# Minibinder variants against a Eubacteriales ureidoglycolate hydrolase

The target was ureidoglycolate hydrolase from Eubacteriales, in a sequence that may represent one domain of the protein. Its binding site consisted mostly of loops and strands, including the N-terminal segment and a stretch near the C-terminus. The binder was a helical miniprotein of 68 residues.

Target sequence: MIRLESITAENFKAYGTVLEFPENYGDTFYIVDTETDQPWRVAVFRYSSKEIKVVENHPTSKESFEPLKGITVLLAAEHEDPENYRAFVLDKPVCLKKGVWHQVMALTPEAQVKITENLEVPSEFYEYAVPKSVFLTDDSGK

Starting binder: GVSEEEKEAREAMRKELREGAEKYGVEVDEDMSPEELLKELAYYYEEQGYVPQEAARRVIKLIEKNMQ

Structure prediction before any mutation:
């Protein structure tokens, strides 16, 4: 059974930043993250999968996730060990560091996120021996 | 094997999720798993017009209570 966490700047800091104002920030504009050397793209991604078999990372691209519809679980791990993952309910938008292992699944019938990332996104993949899900049993009772 | 602590935690979570669903008048079957109940609650919050972040926060609140 995967333990789910809500997102805070502290518990997410190993994986990236939270798109939010710092506490007690005095101005109306705050730059959370930047990319200066490469073109970027904005996309939408929808999915209905209830489990994660494969995670990916992008060694040369950051990637933001902003929830648009439904409820998303974001699985993240530092590059050194994709088996040492944490699972977050995407209750705040985030931006992943380059090289962070990640994947999403939906708690609702479908979920949708906005993604901002580099235009070119070479990727590495890791396949878990056993798919990850929020709970280990399905509706069949097995 | 699953420990007795894990079995008790899972059943406690199932009861909490069922109570939450019943509180909102969400239709539940007697044999729904925690996963099925979670999905129904999440869908209910979305149908009620909660923005995605708030719906997620309410669901995680129920789960965190029982994931110790």
């Amino acid at each position: 059974m995967i333990r789910l966490e809500s997102i805070t700047a502290e518990n997410f800091k190993a994986y990236g930043t939270v798109l939010e104002f710092p506490e007690n920030y005095g101005d109306t504009f705050y730059i959370v993250d930047t990319e200066t050397d490469q073109p970027w793209r904005v996309a939408v991604f929808r999915y209905s999968s209830k489990e994660i078999k494969v995670v990916e990372n992008h060694p040369t691209s950051k990637e933001s996730f902003e929830p648009l519809k439904g409820i998303t679980v974001l699985l993240a791990a530092e590059h050194e060990d994709p088996e040492n993952y944490r699972a977050f309910v995407l209750d705040k938008p985030v931006c992943l560091k380059k090289g962070v292992w990640h994947q999403v699944m939906a708690l609702t019938p479908e979920a949708q996120v906005k993604i901002t990332e580099n235009l070119e996104v070479p990727s590495e993949f890791y396949e878990y021996a056993v798919p990850k899900s929020v709970f280990l049993t399905d509706d069949s009772g097995k | 094997g699953v420990s007795e602590e894990e079995k008790e935690a899972r059943e406690a979570m199932r009861k909490e999720l069922r109570e939450g669903a019943e509180k909102y008048g969400v239709e539940v079957d007697e044999d729904m798993s925690p996963e099925e109940l979670l999905k129904e609650l999440a869908y209910y919050y979305e149908e009620q017009g909660y923005v995605p972040q708030e719906a997620a926060r309410r669901v995680i609140k129920l789960i965190e209570k029982n994931m110790q």

All structures and binding outcomes described here were computed predictions, not measurements. Each mutant was made from, and compared with, the best design up to that point, called the working design.

## Helix 2 and the binder's C-terminus

Mutant 1 changed binder glutamate 36 to glutamine and glutamine 68 to histidine, and its predicted affinity was about that of the working design. Position 36 had no stable contact with the target in either form, and His68 gave up only a marginal contact with target Arg3. Both positions appeared peripheral, and the starting design was kept.

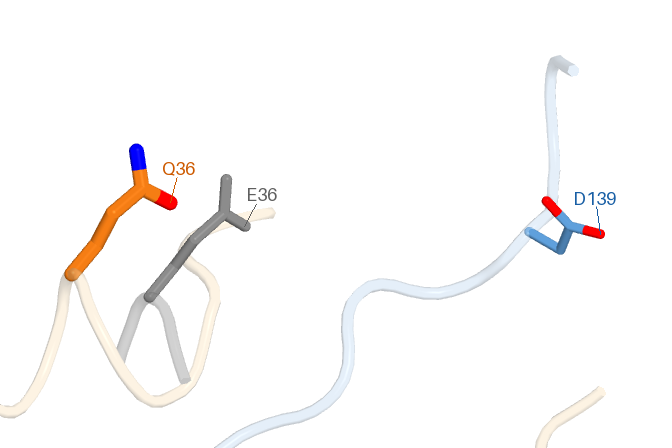
Binder glutamate 36 to glutamine near target Asp139, with the old side chain gray, the new one orange and target residues blue. Only one of the repeated predictions is pictured each time, with dashes for its possible hydrogen bonds; the discussion ignores those that don't recur across predictions.

Mutant 2, glutamate 35 to lysine with glutamine 68 to isoleucine, was a predicted step back. Glu35 had rested against target Phe135 and hydrogen bonded to the backbone of target Leu136. Lysine cannot accept a hydrogen bond, which may have mattered, but the mutant could not be placed reliably on the target, so its contacts were unknown.

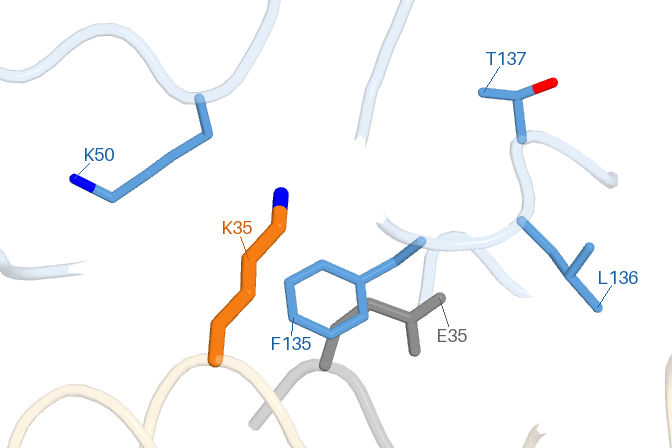
Binder glutamate 35 to lysine, with target Lys50, Phe135, Leu136 and Thr137.

## Helices 2 and 3 across the site

In the model, changing glutamate 35 to aspartate and proline 52 to glutamine left mutant 3 worse at binding. No dependable complex emerged. Aspartate kept the charge but may have been too short to reach the target's Leu136 backbone, while glutamine replaced a compact ring that had lain against target Leu68 and Lys69.

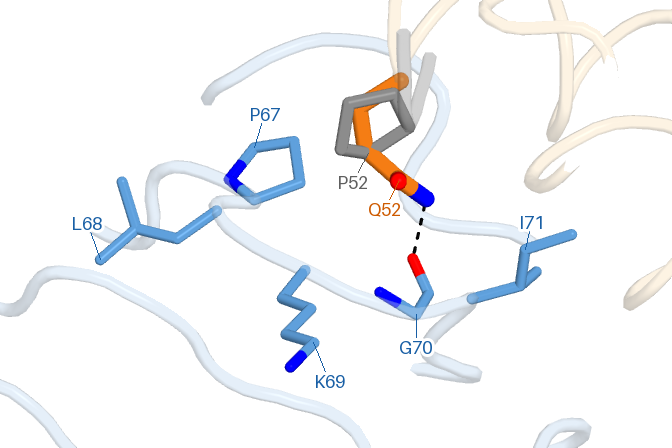
Binder proline 52 to glutamine, with target Pro67 through Ile71.

Mutant 4, bearing lysine 39 to arginine, alanine 56 to glutamate and glutamine 68 to valine, was predicted to engage the target less tightly. Its position was uncertain. Lys39 and Gln68 had only grazed the target, whereas Ala56 had sat against target Asp91. A glutamate there could have been repelled, although this change was not tested alone.

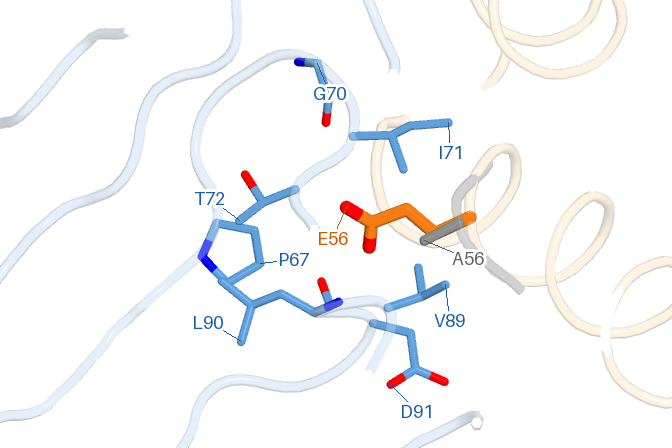
Binder alanine 56 to glutamate, with target Gly70, Ile71, Thr72, Val89 and Asp91.

Mutant 5 combined leucine 38 to lysine, lysine 39 to glutamate and proline 52 to isoleucine, and was expected to bind worse than the working design. It had no well-defined binding mode. Leu38 had contacted target Leu107 and Phe135, and burying a charge against these hydrophobic residues would probably be costly. The other changes may also have contributed.

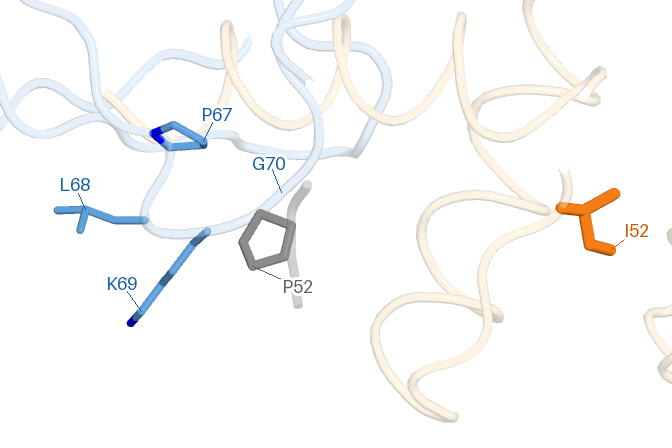
Binder proline 52 to isoleucine, laid onto the earlier design's pose beside target Pro67, Leu68, Lys69 and Gly70.

For mutant 6, glutamate 35 to asparagine with leucine 38 to isoleucine, predicted affinity declined. Both original side chains had met target Phe135. Asparagine is shorter than glutamate and isoleucine branches closer to the backbone than leucine, but without a reliable complex neither difference could be singled out.

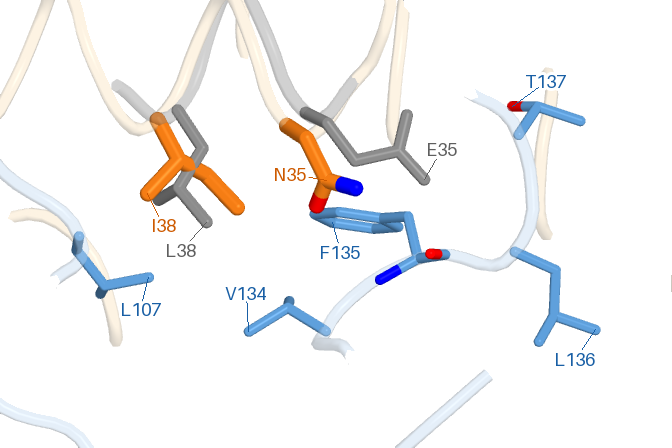
Binder glutamate 35 to asparagine and leucine 38 to isoleucine, laid onto the earlier design's pose beside target Leu107, Phe135 and Leu136.

Mutant 7 carried glutamate 35 to glutamine, alanine 56 to tryptophan and glutamine 68 to phenylalanine, and was a computed regression. Its placement was unresolved. Glutamine preserved the reach of Glu35 without its charge, while tryptophan may have been too bulky for the space alanine had occupied beside target Asp91.

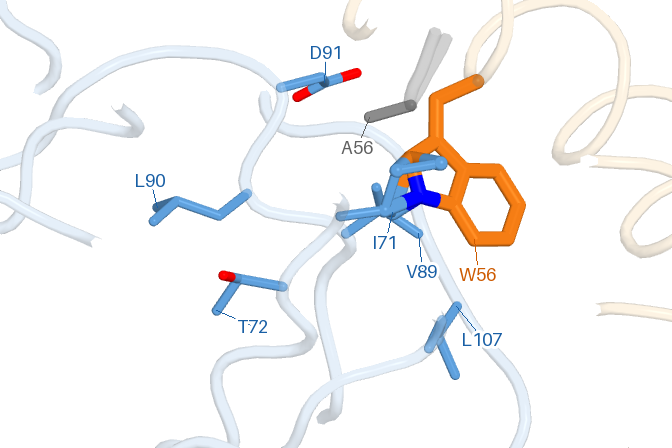
Binder alanine 56 to tryptophan, with target Ile71, Thr72, Val89, Leu90, Asp91 and Leu107.

In the model, alanine 56 to asparagine alone appeared to make mutant 8 a poorer binder. The change put a larger, polar side chain at the contact with target Asp91. No trustworthy complex was obtained, so contacts could not explain the loss.

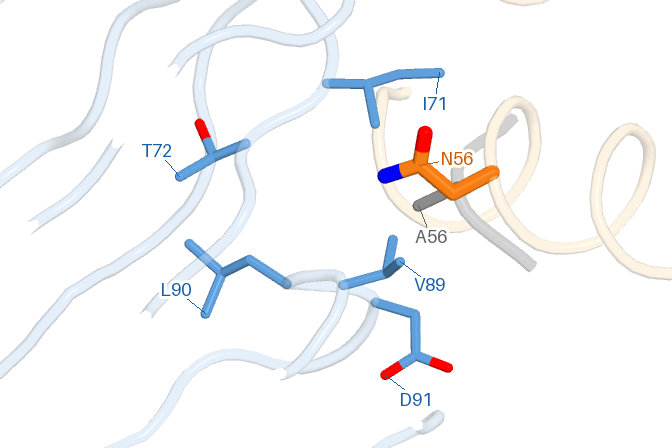
Binder alanine 56 to asparagine, laid onto the earlier design's pose beside target Ile71, Thr72, Val89, Leu90 and Asp91.

Mutant 9, in which proline 34, leucine 38 and glutamate 46 all changed to isoleucine, was predicted to hold the target less tightly. Pro34 and Leu38 had both lain against target Phe135, while Glu46 had brushed target Gly70 and Thr108. The mutant found no convincing orientation, suggesting that added hydrophobicity was not sufficient here.

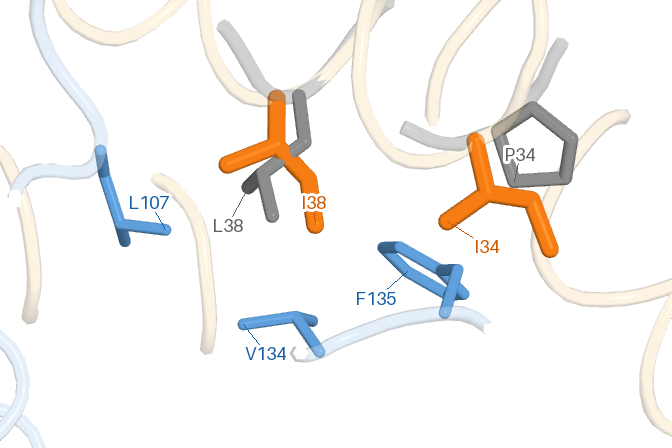
Binder leucine 38 to isoleucine and proline 34 to isoleucine, laid onto the earlier design's pose beside target Leu107, Val134 and Phe135.

Mutant 10 changed glutamine 53 to histidine and alanine 55 to glutamate, and was modelled as binding worse than the working design. Gln53 had contacted target Pro67 and Asp91, and Ala55 had contacted target Ile71. A carboxylate may have suited that isoleucine poorly, but the new complex was too uncertain to show this.

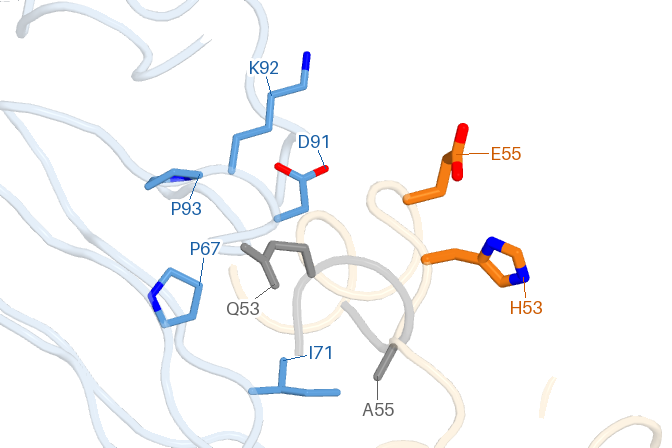
Binder glutamine 53 to histidine and alanine 55 to glutamate, laid onto the earlier design's pose beside target Pro67, Ile71 and Asp91.

## The surface around target Leu107 and Ile71

For mutant 11, lysine 23 to aspartate with leucine 38 to valine, predicted affinity improved greatly, and it became the working design. Position 23 made no lasting target contact before or after, and Val38 retained the contacts with target Leu107 and Phe135.

Elsewhere, binder Arg10 gained a hydrogen bond to the target's Phe135 backbone, binder Lys39 replaced Tyr43 against target Pro109, and binder Val59 reached target Ile71. Binder Ile60 and Ile63 lost contact with target Ser6 and Leu4, respectively. The smaller valine may have let the helices settle differently, though its effect could not be separated from that of Asp23.

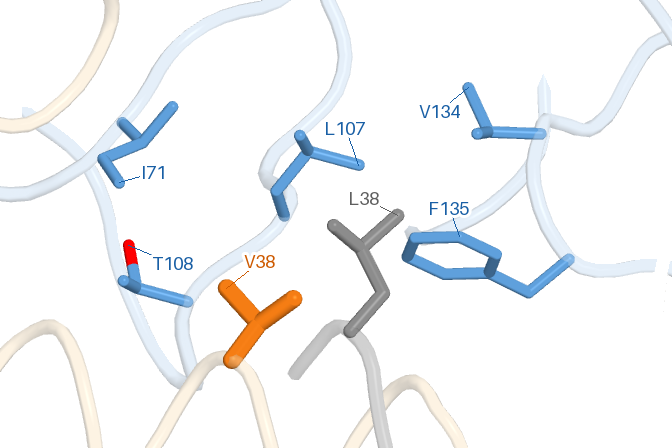
Binder leucine 38 to valine, with target Ile71, Leu107, Thr108, Val134 and Phe135.

Mutant 12, valine 59 to methionine, was a predicted improvement and was carried forward. Both side chains contacted target Ile71, but the longer, flexible methionine may have fitted that nonpolar surface better. Binder Glu64 also gained a salt bridge with target Arg3 and a hydrogen bond to the target's Leu4 backbone, while binder Met67 lost contact with Leu4.

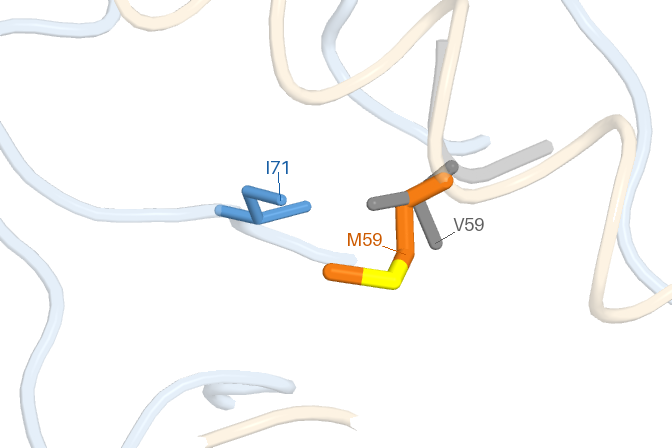
Binder valine 59 to methionine, with target Ile71.

## Helix 3 and the target's N-terminal segment

In the model, alanine 9 to glutamate with alanine 56 to asparagine left mutant 13 about equal in binding, and it was not adopted. Position 9 traded contact with target Met1 for a salt bridge with target Arg3. Asn56 hydrogen bonded to the target backbone at Gly70 and Thr72 and contacted target Ile71, Val89, Leu90 and Asp91. Binder Pro52, Gln53 and Ala55 lost contact with target Lys69, Pro67 and Ile71, respectively, which may have offset the gains.

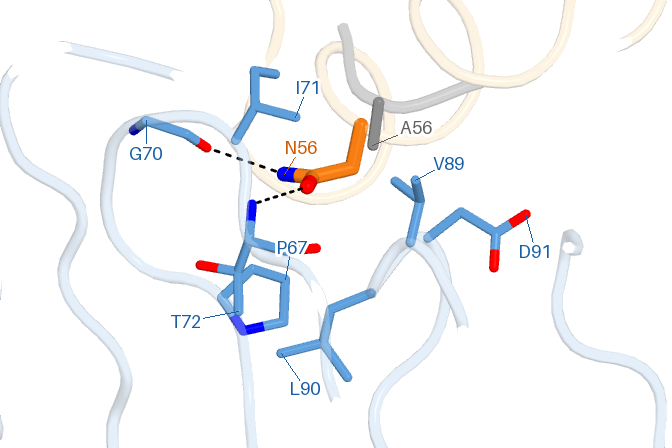
Binder alanine 56 to asparagine, with target Gly70, Ile71, Thr72, Val89, Leu90 and Asp91.

Mutant 14, bearing alanine 9 to leucine, alanine 55 to serine and glutamate 64 to leucine, was predicted to engage the target far less tightly. It could not be positioned with confidence. The alanines had touched target Met1 and Ile71, and leucine could reproduce neither polar interaction of Glu64. Any of these changes may have contributed.

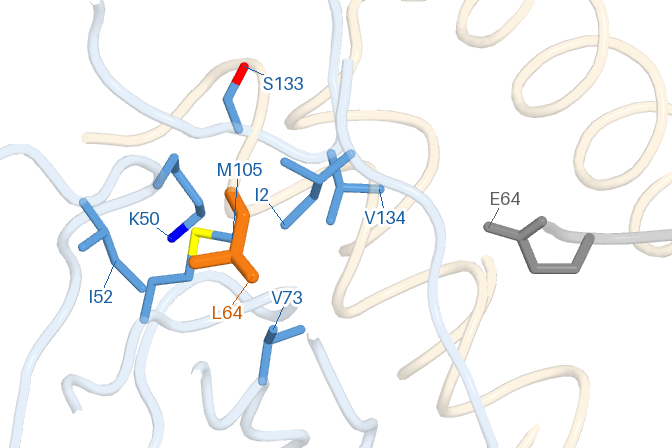
Binder glutamate 64 to leucine, laid onto the earlier design's pose, with target Ile2, Lys50, Ile52, Val73, Met105 and Val134.

Mutant 15 combined alanine 56 to asparagine, glutamate 64 to glutamine and methionine 67 to glutamine, and was expected to bind better than the working design, which it replaced. Asn56 again bonded to the target backbone at Gly70 and Thr72, a role suited to its amide. Gln67 stayed against target Arg3 but lost the backbone hydrogen bond of Met67. Gln64 only skimmed target Leu4, Glu5 and Ser6, so the Arg3 salt bridge was evidently dispensable. Because Asn56 had also appeared in weaker and equivalent mutants, its value seemed to depend on the surrounding sequence.

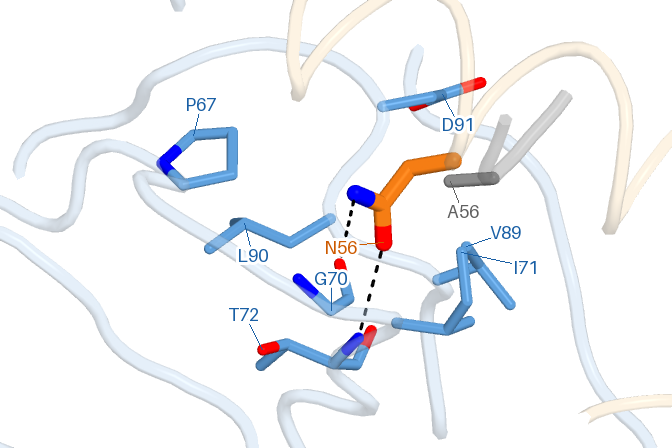
Binder alanine 56 to asparagine, with target Pro67, Gly70, Ile71, Thr72, Val89, Leu90 and Asp91.

## Side chains facing target Leu107 and Val89

For mutant 16, valine 38 to isoleucine with asparagine 56 to phenylalanine, predicted affinity fell sharply. No reliable complex was found. Phenylalanine could not form the hydrogen bonds of Asn56 and may have crowded that site, while isoleucine added bulk against target Leu107 and Phe135.

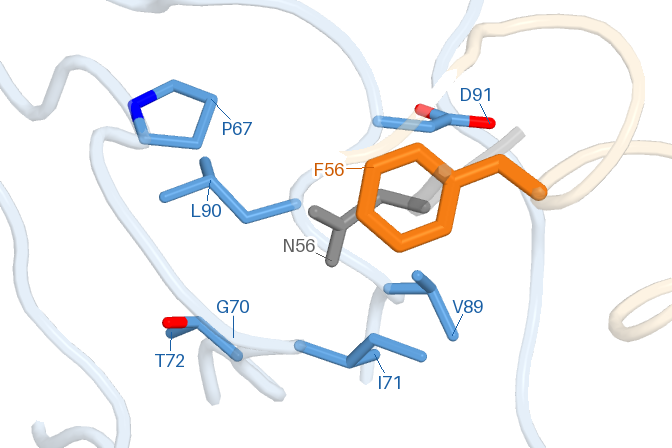
Binder asparagine 56 to phenylalanine, with target Gly70, Ile71, Thr72, Val89 and Asp91.

Mutant 17 carried proline 52 to valine, isoleucine 60 to leucine and glutamine 64 to leucine, and was a large computed regression. Val52 kept target Pro67 and Leu68 and added Lys69. Leu60 kept target Leu4, Glu5, Ser6 and Val89 but lost Asp91, and Leu64 only grazed target Leu4. These modest shifts did not account for the size of the loss.

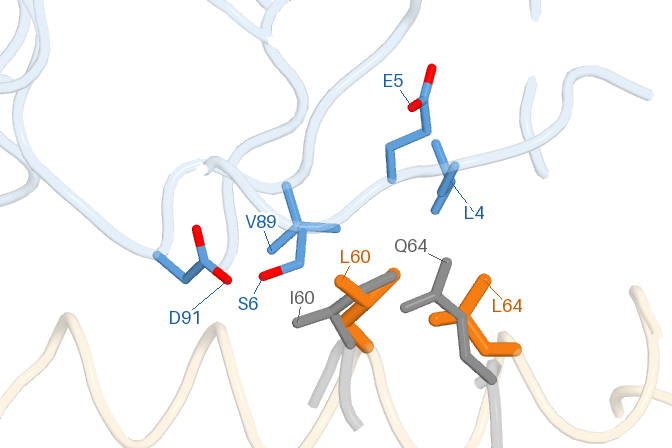
Binder isoleucine 60 to leucine and glutamine 64 to leucine, with target Leu4, Glu5, Ser6, Val89 and Asp91.

## The resulting interface

Mutant 15 was the best design overall, with a confidently modelled interface and far better predicted binding than the start. It carried Asp23, Val38, Asn56, Met59, Gln64 and Gln67.

Final binder: GVSEEEKEAREAMRKELREGAEDYGVEVDEDMSPEELVKELAYYYEEQGYVPQEANRRMIKLIQKNQQ

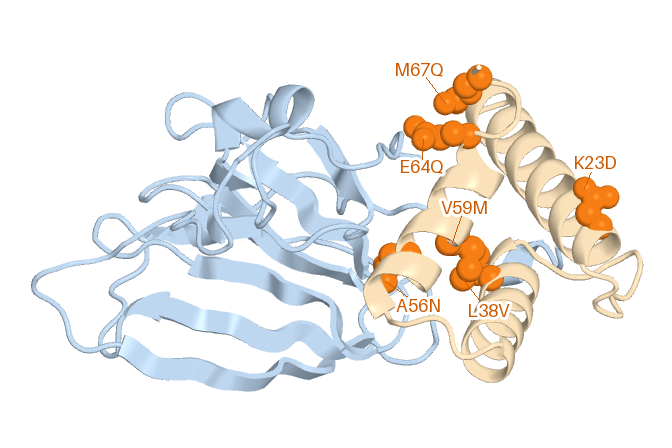
The final complex, with the target pale blue, the binder pale orange and side chains that differ from the start as orange spheres.

The predictions favored a binder that covered two hydrophobic regions. Around target Phe135, binder Met13, Pro34, Glu35 and Val38 supplied the packing, with the small valine also meeting target Leu107. Along helix 3, the flexible Met59 covered target Ile71, Ile60 lay across target Leu4 and Val89, and Pro52 met target Pro67 and Leu68. Between these, a compact amide at position 56 could bond to the target backbone, although it was part of a predicted gain only alongside Gln64 and Gln67.

The predictions disfavored mutants that replaced Glu35 or Pro52, or that placed isoleucine or lysine at 38, glutamate or an aromatic ring at 56, a polar residue at 55, or leucine at 64. All of these changes came in combination with others, so they are cautions rather than isolated effects.